# Nanobody variants against the flagellar protein FlbD

An arginine projects from a helix of FlbD, a bacterial flagellar protein, offering a charged tip for hydrogen bonds and a long stem for packing. The surface around it is the target site for this series of nanobody variants.

Target sequence: MVELTRIDGTRFYLNSDLIEVIEANHDTHITLTNGHRYICSEPPEVIVERIAEFRRKSTGFVVRRAS

Starting nanobody: QLQLVESGGGLVQPGGSLRLSCEASGFIAYYLYSYWYRQAPGKQRELVALIDSRSDGYWADSVKGRFTISRDNAKNTVYLQMNSLRPEDTAIYYCVTLTFGRSRYRQYWGKGTPVTVSS

In silico complex, binder last:
Amino acid sequence: MVELTRIDGTRFYLNSDLIEVIEANHDTHITLTNGHRYICSEPPEVIVERIAEFRRKSTGFVVRRAS
Amino acid sequence: QLQLVESGGGLVQPGGSLRLSCEASGFIAYYLYSYWYRQAPGKQRELVALIDSRSDGYWADSVKGRFTISRDNAKNTVYLQMNSLRPEDTAIYYCVTLTFGRSRYRQYWGKGTPVTVSS
């Protein structure tokens, strides 16, 4: 789950596993796999980091590896 | 349009090894992250491993020390090396990749590759 902010300032949650596209077009537009679209005020990079953070917490450990 | 194709699954004995591949068809300007999840029939899906844009790897406790995630950018392929396999690792394994290009973040899903660990 990721928490986002509508343009009017109200909050909502999306299932980040269903997010297909995130794009900037004045505001941020999110398209889910079912075709539903949402508009939020967070810039796309903030949303991506929130998704990544949620997924890292779901694994339980952080293990770094040199590339 | 980018597509993800998983391969490398199959039947293996306990203690065995498999290497899963997740190959992207098409050009990727930036990999932001990729991960593998698995789902056994009737079970909730489980995040197994994740690799980020800096190639830092993350693993679930249930597979730490046994599975290794890696990425070959030249081949647009993410790998999951699975060692010391156990019957509880039996599941369909799916890869997911988040990309960035043309001011757009896009997440793609593979169709899954089945893994069965049984004697």

All structures and binding outcomes here are computed, and none has been tested experimentally. Residues are numbered sequentially along each chain, without an antibody numbering scheme. Each round mutates the parent sequence, meaning the best binder so far, and is compared with it.

Round 1. Q: The starting nanobody has no reliable placement on FlbD, so its contacts are unknown. Does Tyr35Ser + Tyr58Phe, in CDR1 and CDR2, make it stick better? A: No, predicted binding stays roughly where it was, and the parent sequence stands. Removing one ring and the other's hydroxyl leaves the placement unresolved.

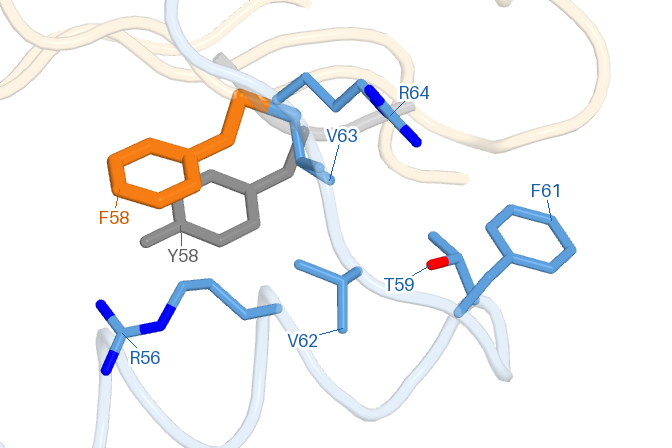
Tyr58Phe is shown with the old side chain in gray, the new one in orange, and target Arg56, Phe61 and Val63 among the residues in blue. In every panel, a dashed line is a polar contact in that particular model; the text counts only contacts that most of the models share.

Round 2. Q: Is Ser103Tyr + Arg104Gly, at CDR3 positions with no established contacts, expected to enhance or reduce affinity? A: It is expected to reduce it, and the pair is dropped. With no dependable complex to inspect, the added bulk cannot be separated from the lost charge.

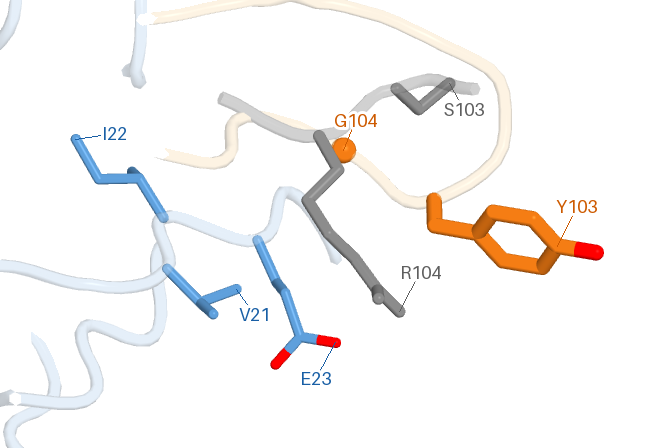
Ser103Tyr + Arg104Gly is shown with target Val21, Ile22 and Glu23.

Round 3. Q: How would binding shift with Tyr35Asp in CDR1, where the tyrosine's partners are still unknown? A: It is predicted not to shift, so the parent sequence stays. The acidic variant also lacks a clear placement, which says little about this position's preferences.

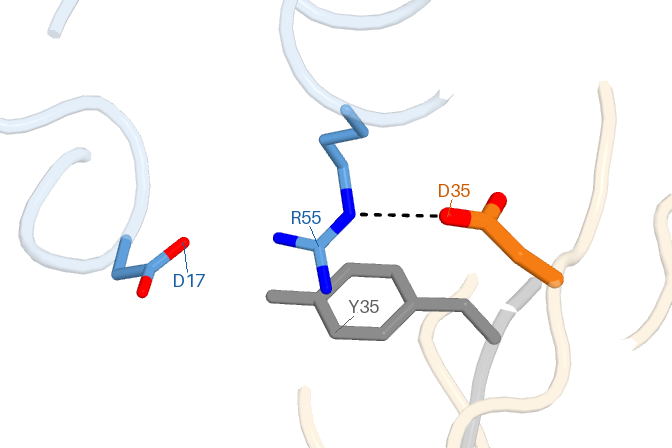
Tyr35Asp is shown with target Asp17 and Arg55.

Round 4. Q: Should Ser103Gly, replacing a CDR3 serine with no assignable contacts, be considered a gain-of-binding variant? A: Yes, it gains predicted binding and becomes the parent sequence. The nanobody now has a defined placement, with its Gly103 just grazing target Ile22, Glu23 and Ala24. Glycine may permit a backbone turn that seats the loop against this strand.

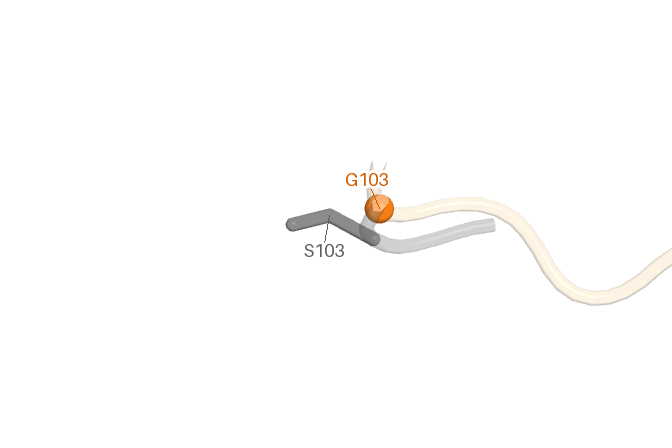
Ser103Gly is shown, with no target residue close enough to draw.

Round 5. Q: CDR3's Gln107 hydrogen-bonds to target Arg55 and to the backbone of target Ser16 and Ile19, while its main chain pairs with that of target Glu20. True or false: Gln107His would favor binding. A: False; it is predicted to disfavor binding and is discarded. The placement becomes uncertain, perhaps because a rigid ring cannot reproduce the amide's bonding geometry.

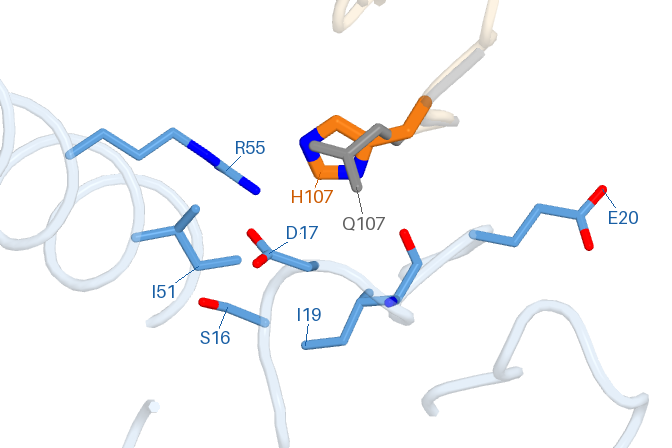
Gln107His is shown with target Ser16, Ile19, Glu20 and Arg55.

Round 6. Q: CDR2's Gly57 only brushes target Val63, Arg64 and Arg65. Is Gly57Tyr a favorable change? A: No, it is modeled as unfavorable, and glycine stays. The tyrosine lies against target Arg64 and hydrogen-bonds to it, including backbone to backbone. Binder Tyr33 and Leu47 gain contacts with target Arg55 and Phe61, respectively. However, hydrogen bonds from binder Tyr33 to target Glu49 and binder Tyr37 to target Arg55 disappear, suggesting a rearrangement that costs more than it returns.

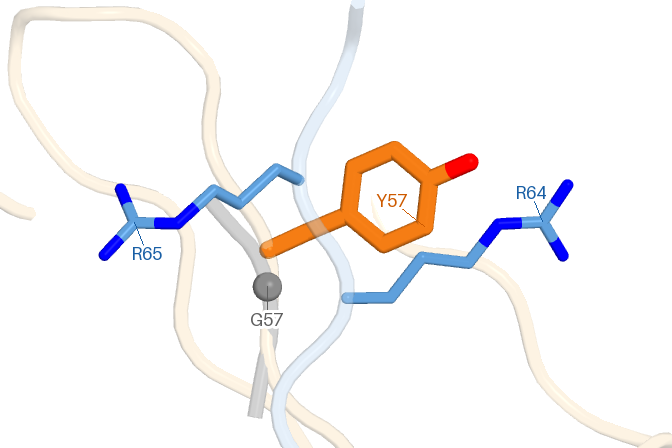
Gly57Tyr is shown with target Arg64 and Arg65.

Round 7. Q: Binder Gly103 skims target Ile22, Glu23 and Ala24. Does Gly103Ala make the nanobody stick better? A: No, predicted binding worsens, and the mutation is dropped. One methyl group is enough to unsettle the placement. Alanine and serine both trail glycine, consistent with a turn that accommodates side chains poorly.

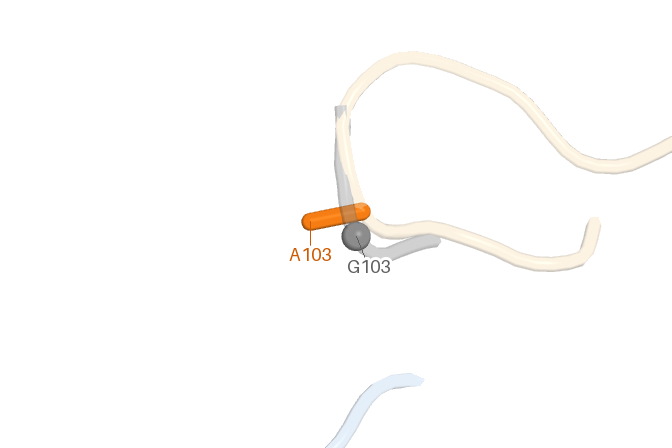
Gly103Ala is shown, with no target residue within drawing range.

Round 8. Q: CDR3's Tyr105 rests against target Pro44 and Val48 and pairs its backbone with that of target Ile22. Is Tyr105Ser expected to enhance or reduce affinity? A: It is expected to reduce it sharply, so tyrosine stays. No reliable complex emerges. Serine could still form the backbone bond, so the likely loss is the ring that covers the nonpolar helix surface.

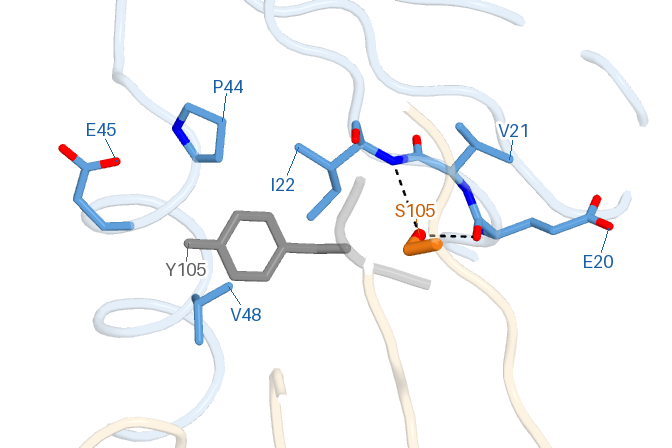
Tyr105Ser is shown with target Ile22, Pro44, Glu45 and Val48.

Round 9. Q: In CDR1, Tyr33 contacts target Val48 and Ala52 and hydrogen-bonds to target Glu49, while Tyr35 leans on and hydrogen-bonds to target Arg55. How would binding shift with Tyr33Phe + Tyr35His? A: It is predicted to weaken, and neither mutation is kept. His35 preserves both interactions with Arg55, and binder Gln107 gains a bond to the backbone of target Asp17, but Phe33 retains only Ala52. The missing hydroxyl at position 33 is a plausible cause, though neither mutation is tested alone.

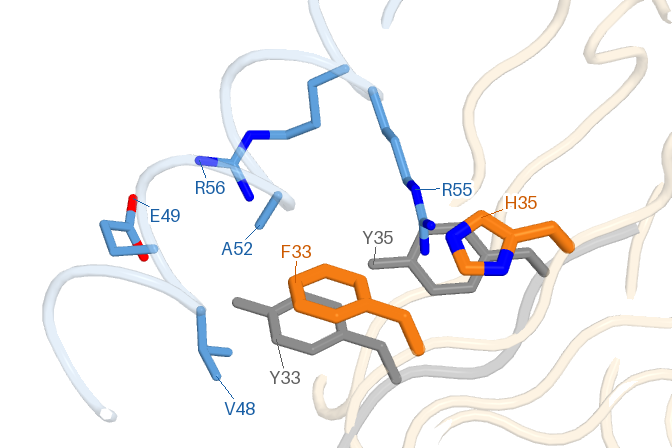
Tyr33Phe + Tyr35His is shown with target Val48, Glu49, Ala52 and Arg55.

Round 10. Q: Binder Gly57 sits lightly beside target Val63, Arg64 and Arg65. Should Gly57Asp count as a gain-of-binding variant? A: No, it loses predicted binding and is set aside. Despite the nearby arginines, the acid leaves the placement uncertain. Since tyrosine also falls short, glycine's small size or backbone freedom probably matters here.

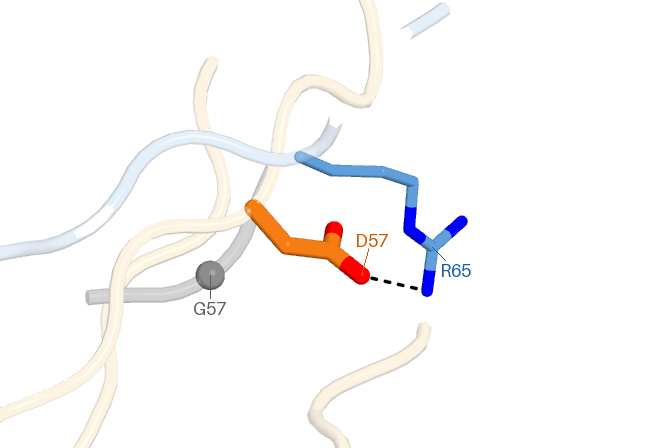
Gly57Asp is shown with target Arg65.

Round 11. Q: CDR2's Trp59 packs against target Val63. True or false: Trp59Tyr would favor binding. A: False; predicted binding is essentially unaffected, and tryptophan stays. Tyrosine makes only glancing contact with target Gly60 and Phe61, suggesting that the larger ring's packing is dispensable.

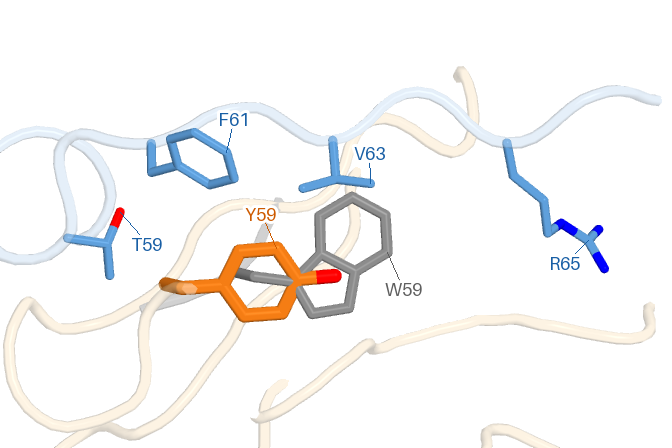
Trp59Tyr is shown with target Thr59, Phe61, Val63 and Arg65.

Round 12. Q: CDR1's Tyr31 has no consistent contact with FlbD. Is Tyr31Ile a favorable change? A: Yes, it is predicted to be favorable and joins the parent sequence. Isoleucine finds no steady partner either, so contacts do not explain the gain. An effect on loop shape is possible.

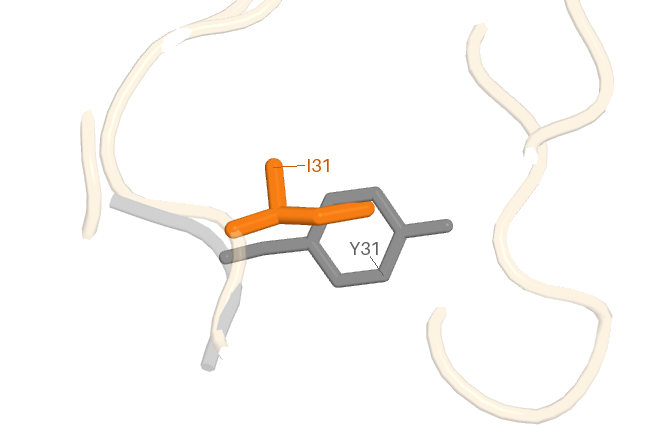
Tyr31Ile is shown, with no target residue near enough to include.

Round 13. Q: Neither Tyr30 nor Ser34 in CDR1 steadily touches the target. Does Tyr30Arg + Ser34Gly make the binder stick better? A: Yes, computed binding improves, and both mutations are carried forward. The new residues also lack lasting target contacts, leaving the gain unexplained and attributable only to the pair.

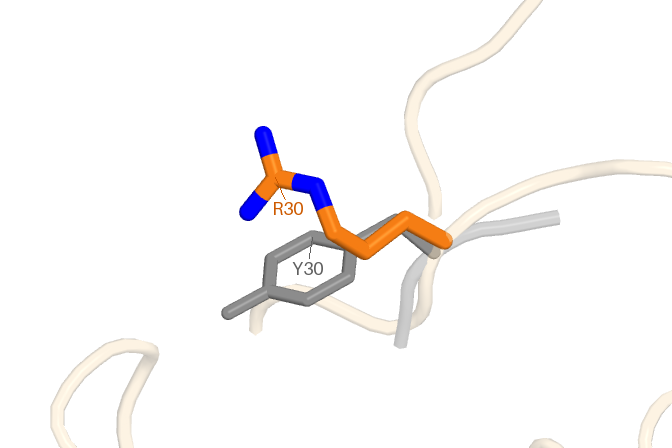
Tyr30Arg is shown, with no target residue close enough to draw.

Round 14. Q: Binder Gln107 still bonds to target Arg55 and to the target backbone at Ser16, Ile19 and Glu20. Is Gln107Asn expected to enhance or reduce affinity? A: A large reduction is expected, and glutamine stays. The complex is no longer well defined. Asparagine keeps the amide but is one methylene shorter, so together with the histidine result, this suggests that both reach and geometry matter.

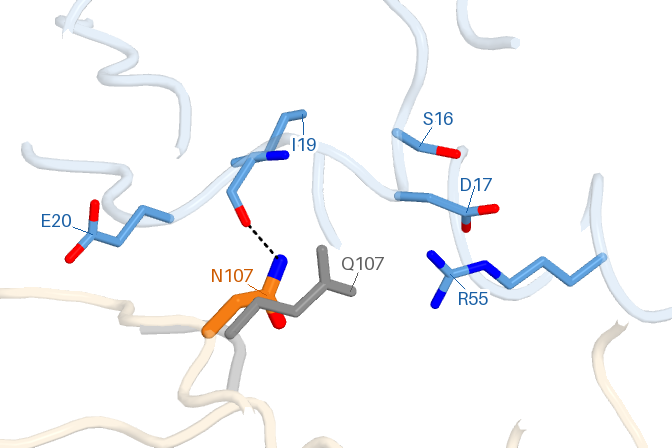
Gln107Asn is shown with target Ser16, Ile19, Glu20 and Arg55.

Round 15. Q: CDR2's Asp56 scarcely reaches target Arg65 and Ala66. How would binding shift with Asp56Glu? A: No real shift is predicted, and the parent sequence stands. The longer acid forms a salt bridge with target Arg65. Near the chain's end, competition from water and the cost of ordering flexible side chains may cancel the benefit.

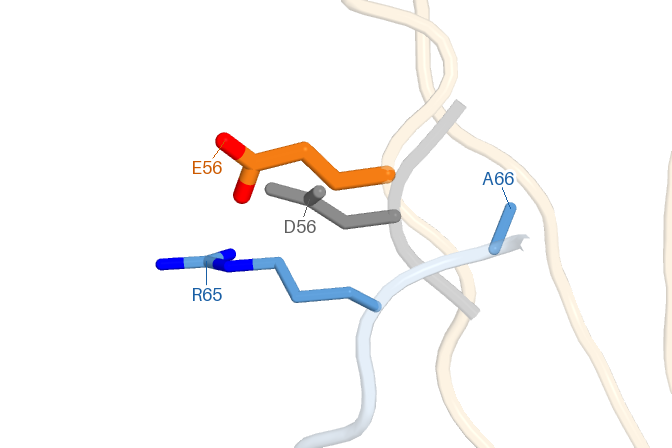
Asp56Glu is shown with target Arg65 and Ala66.

Round 16. Q: CDR3's Leu98 lies against target Val48. Should Leu98Val be considered a gain-of-binding variant? A: Yes, it gains predicted binding and is kept. Valine preserves that contact, while binder Tyr35 gains packing with target Ala52, and binder Tyr105 with target Glu45. The shorter side chain may let these rings settle closer to the helix.

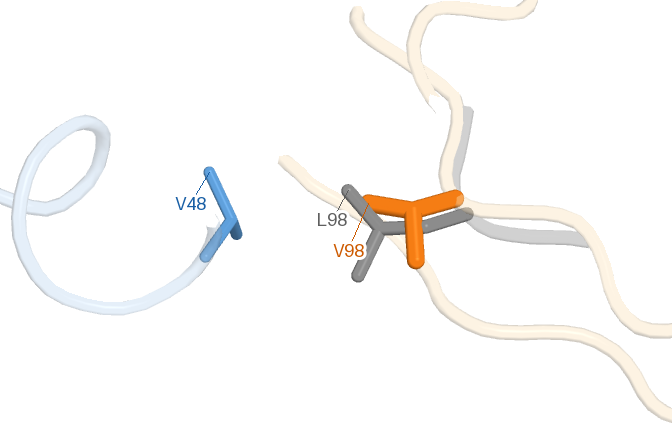
Leu98Val is shown with target Val48.

The best design overall carries Tyr30Arg + Tyr31Ile + Ser34Gly + Leu98Val + Ser103Gly. Its predicted binding is far better than that of the starting nanobody, although its interface is modeled with only moderate confidence.

Final nanobody: QLQLVESGGGLVQPGGSLRLSCEASGFIARILYGYWYRQAPGKQRELVALIDSRSDGYWADSVKGRFTISRDNAKNTVYLQMNSLRPEDTAIYYCVTVTFGRGRYRQYWGKGTPVTVSS

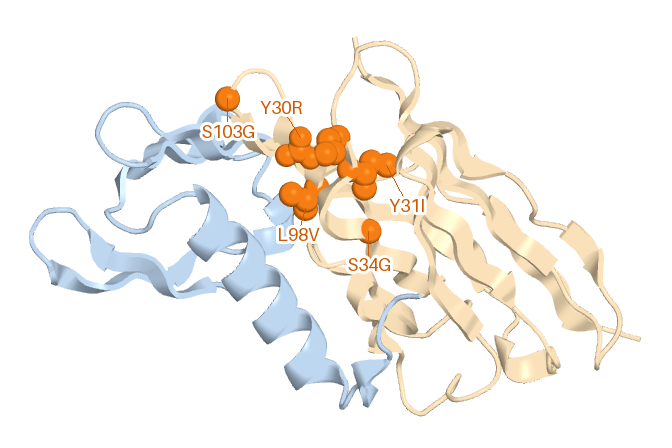
The whole final complex is shown with the target pale blue, the binder pale orange, and side chains that differ from the start as orange spheres.

Against FlbD, the predictions favor a CDR3 whose backbone pairs with target Glu20 and Ile22. Its key side chains are Gln107, a full-length amide reaching the target backbone and Arg55, and Tyr105, a ring covering target Pro44, Glu45 and Val48. Compact, nonpolar Val98 and the binder's tyrosines at 33, 35 and 37 line the helix from target Val48 to Arg55. The final model also has salt bridges from binder Arg45 and Arg104 to target Asp17 and Glu23, respectively, and packing by binder Leu47 and Tyr58 around target Phe61, though no round isolates their value.

The predictions also favor glycine at binder positions 57 and 103, along with Ile31 and the Arg30 and Gly34 pair, which appear to help indirectly. They argue against shortening or reshaping Gln107, removing the Tyr105 ring, combining Phe33 with His35, and adding side chains at 57 or 103, even where a new contact looks within reach.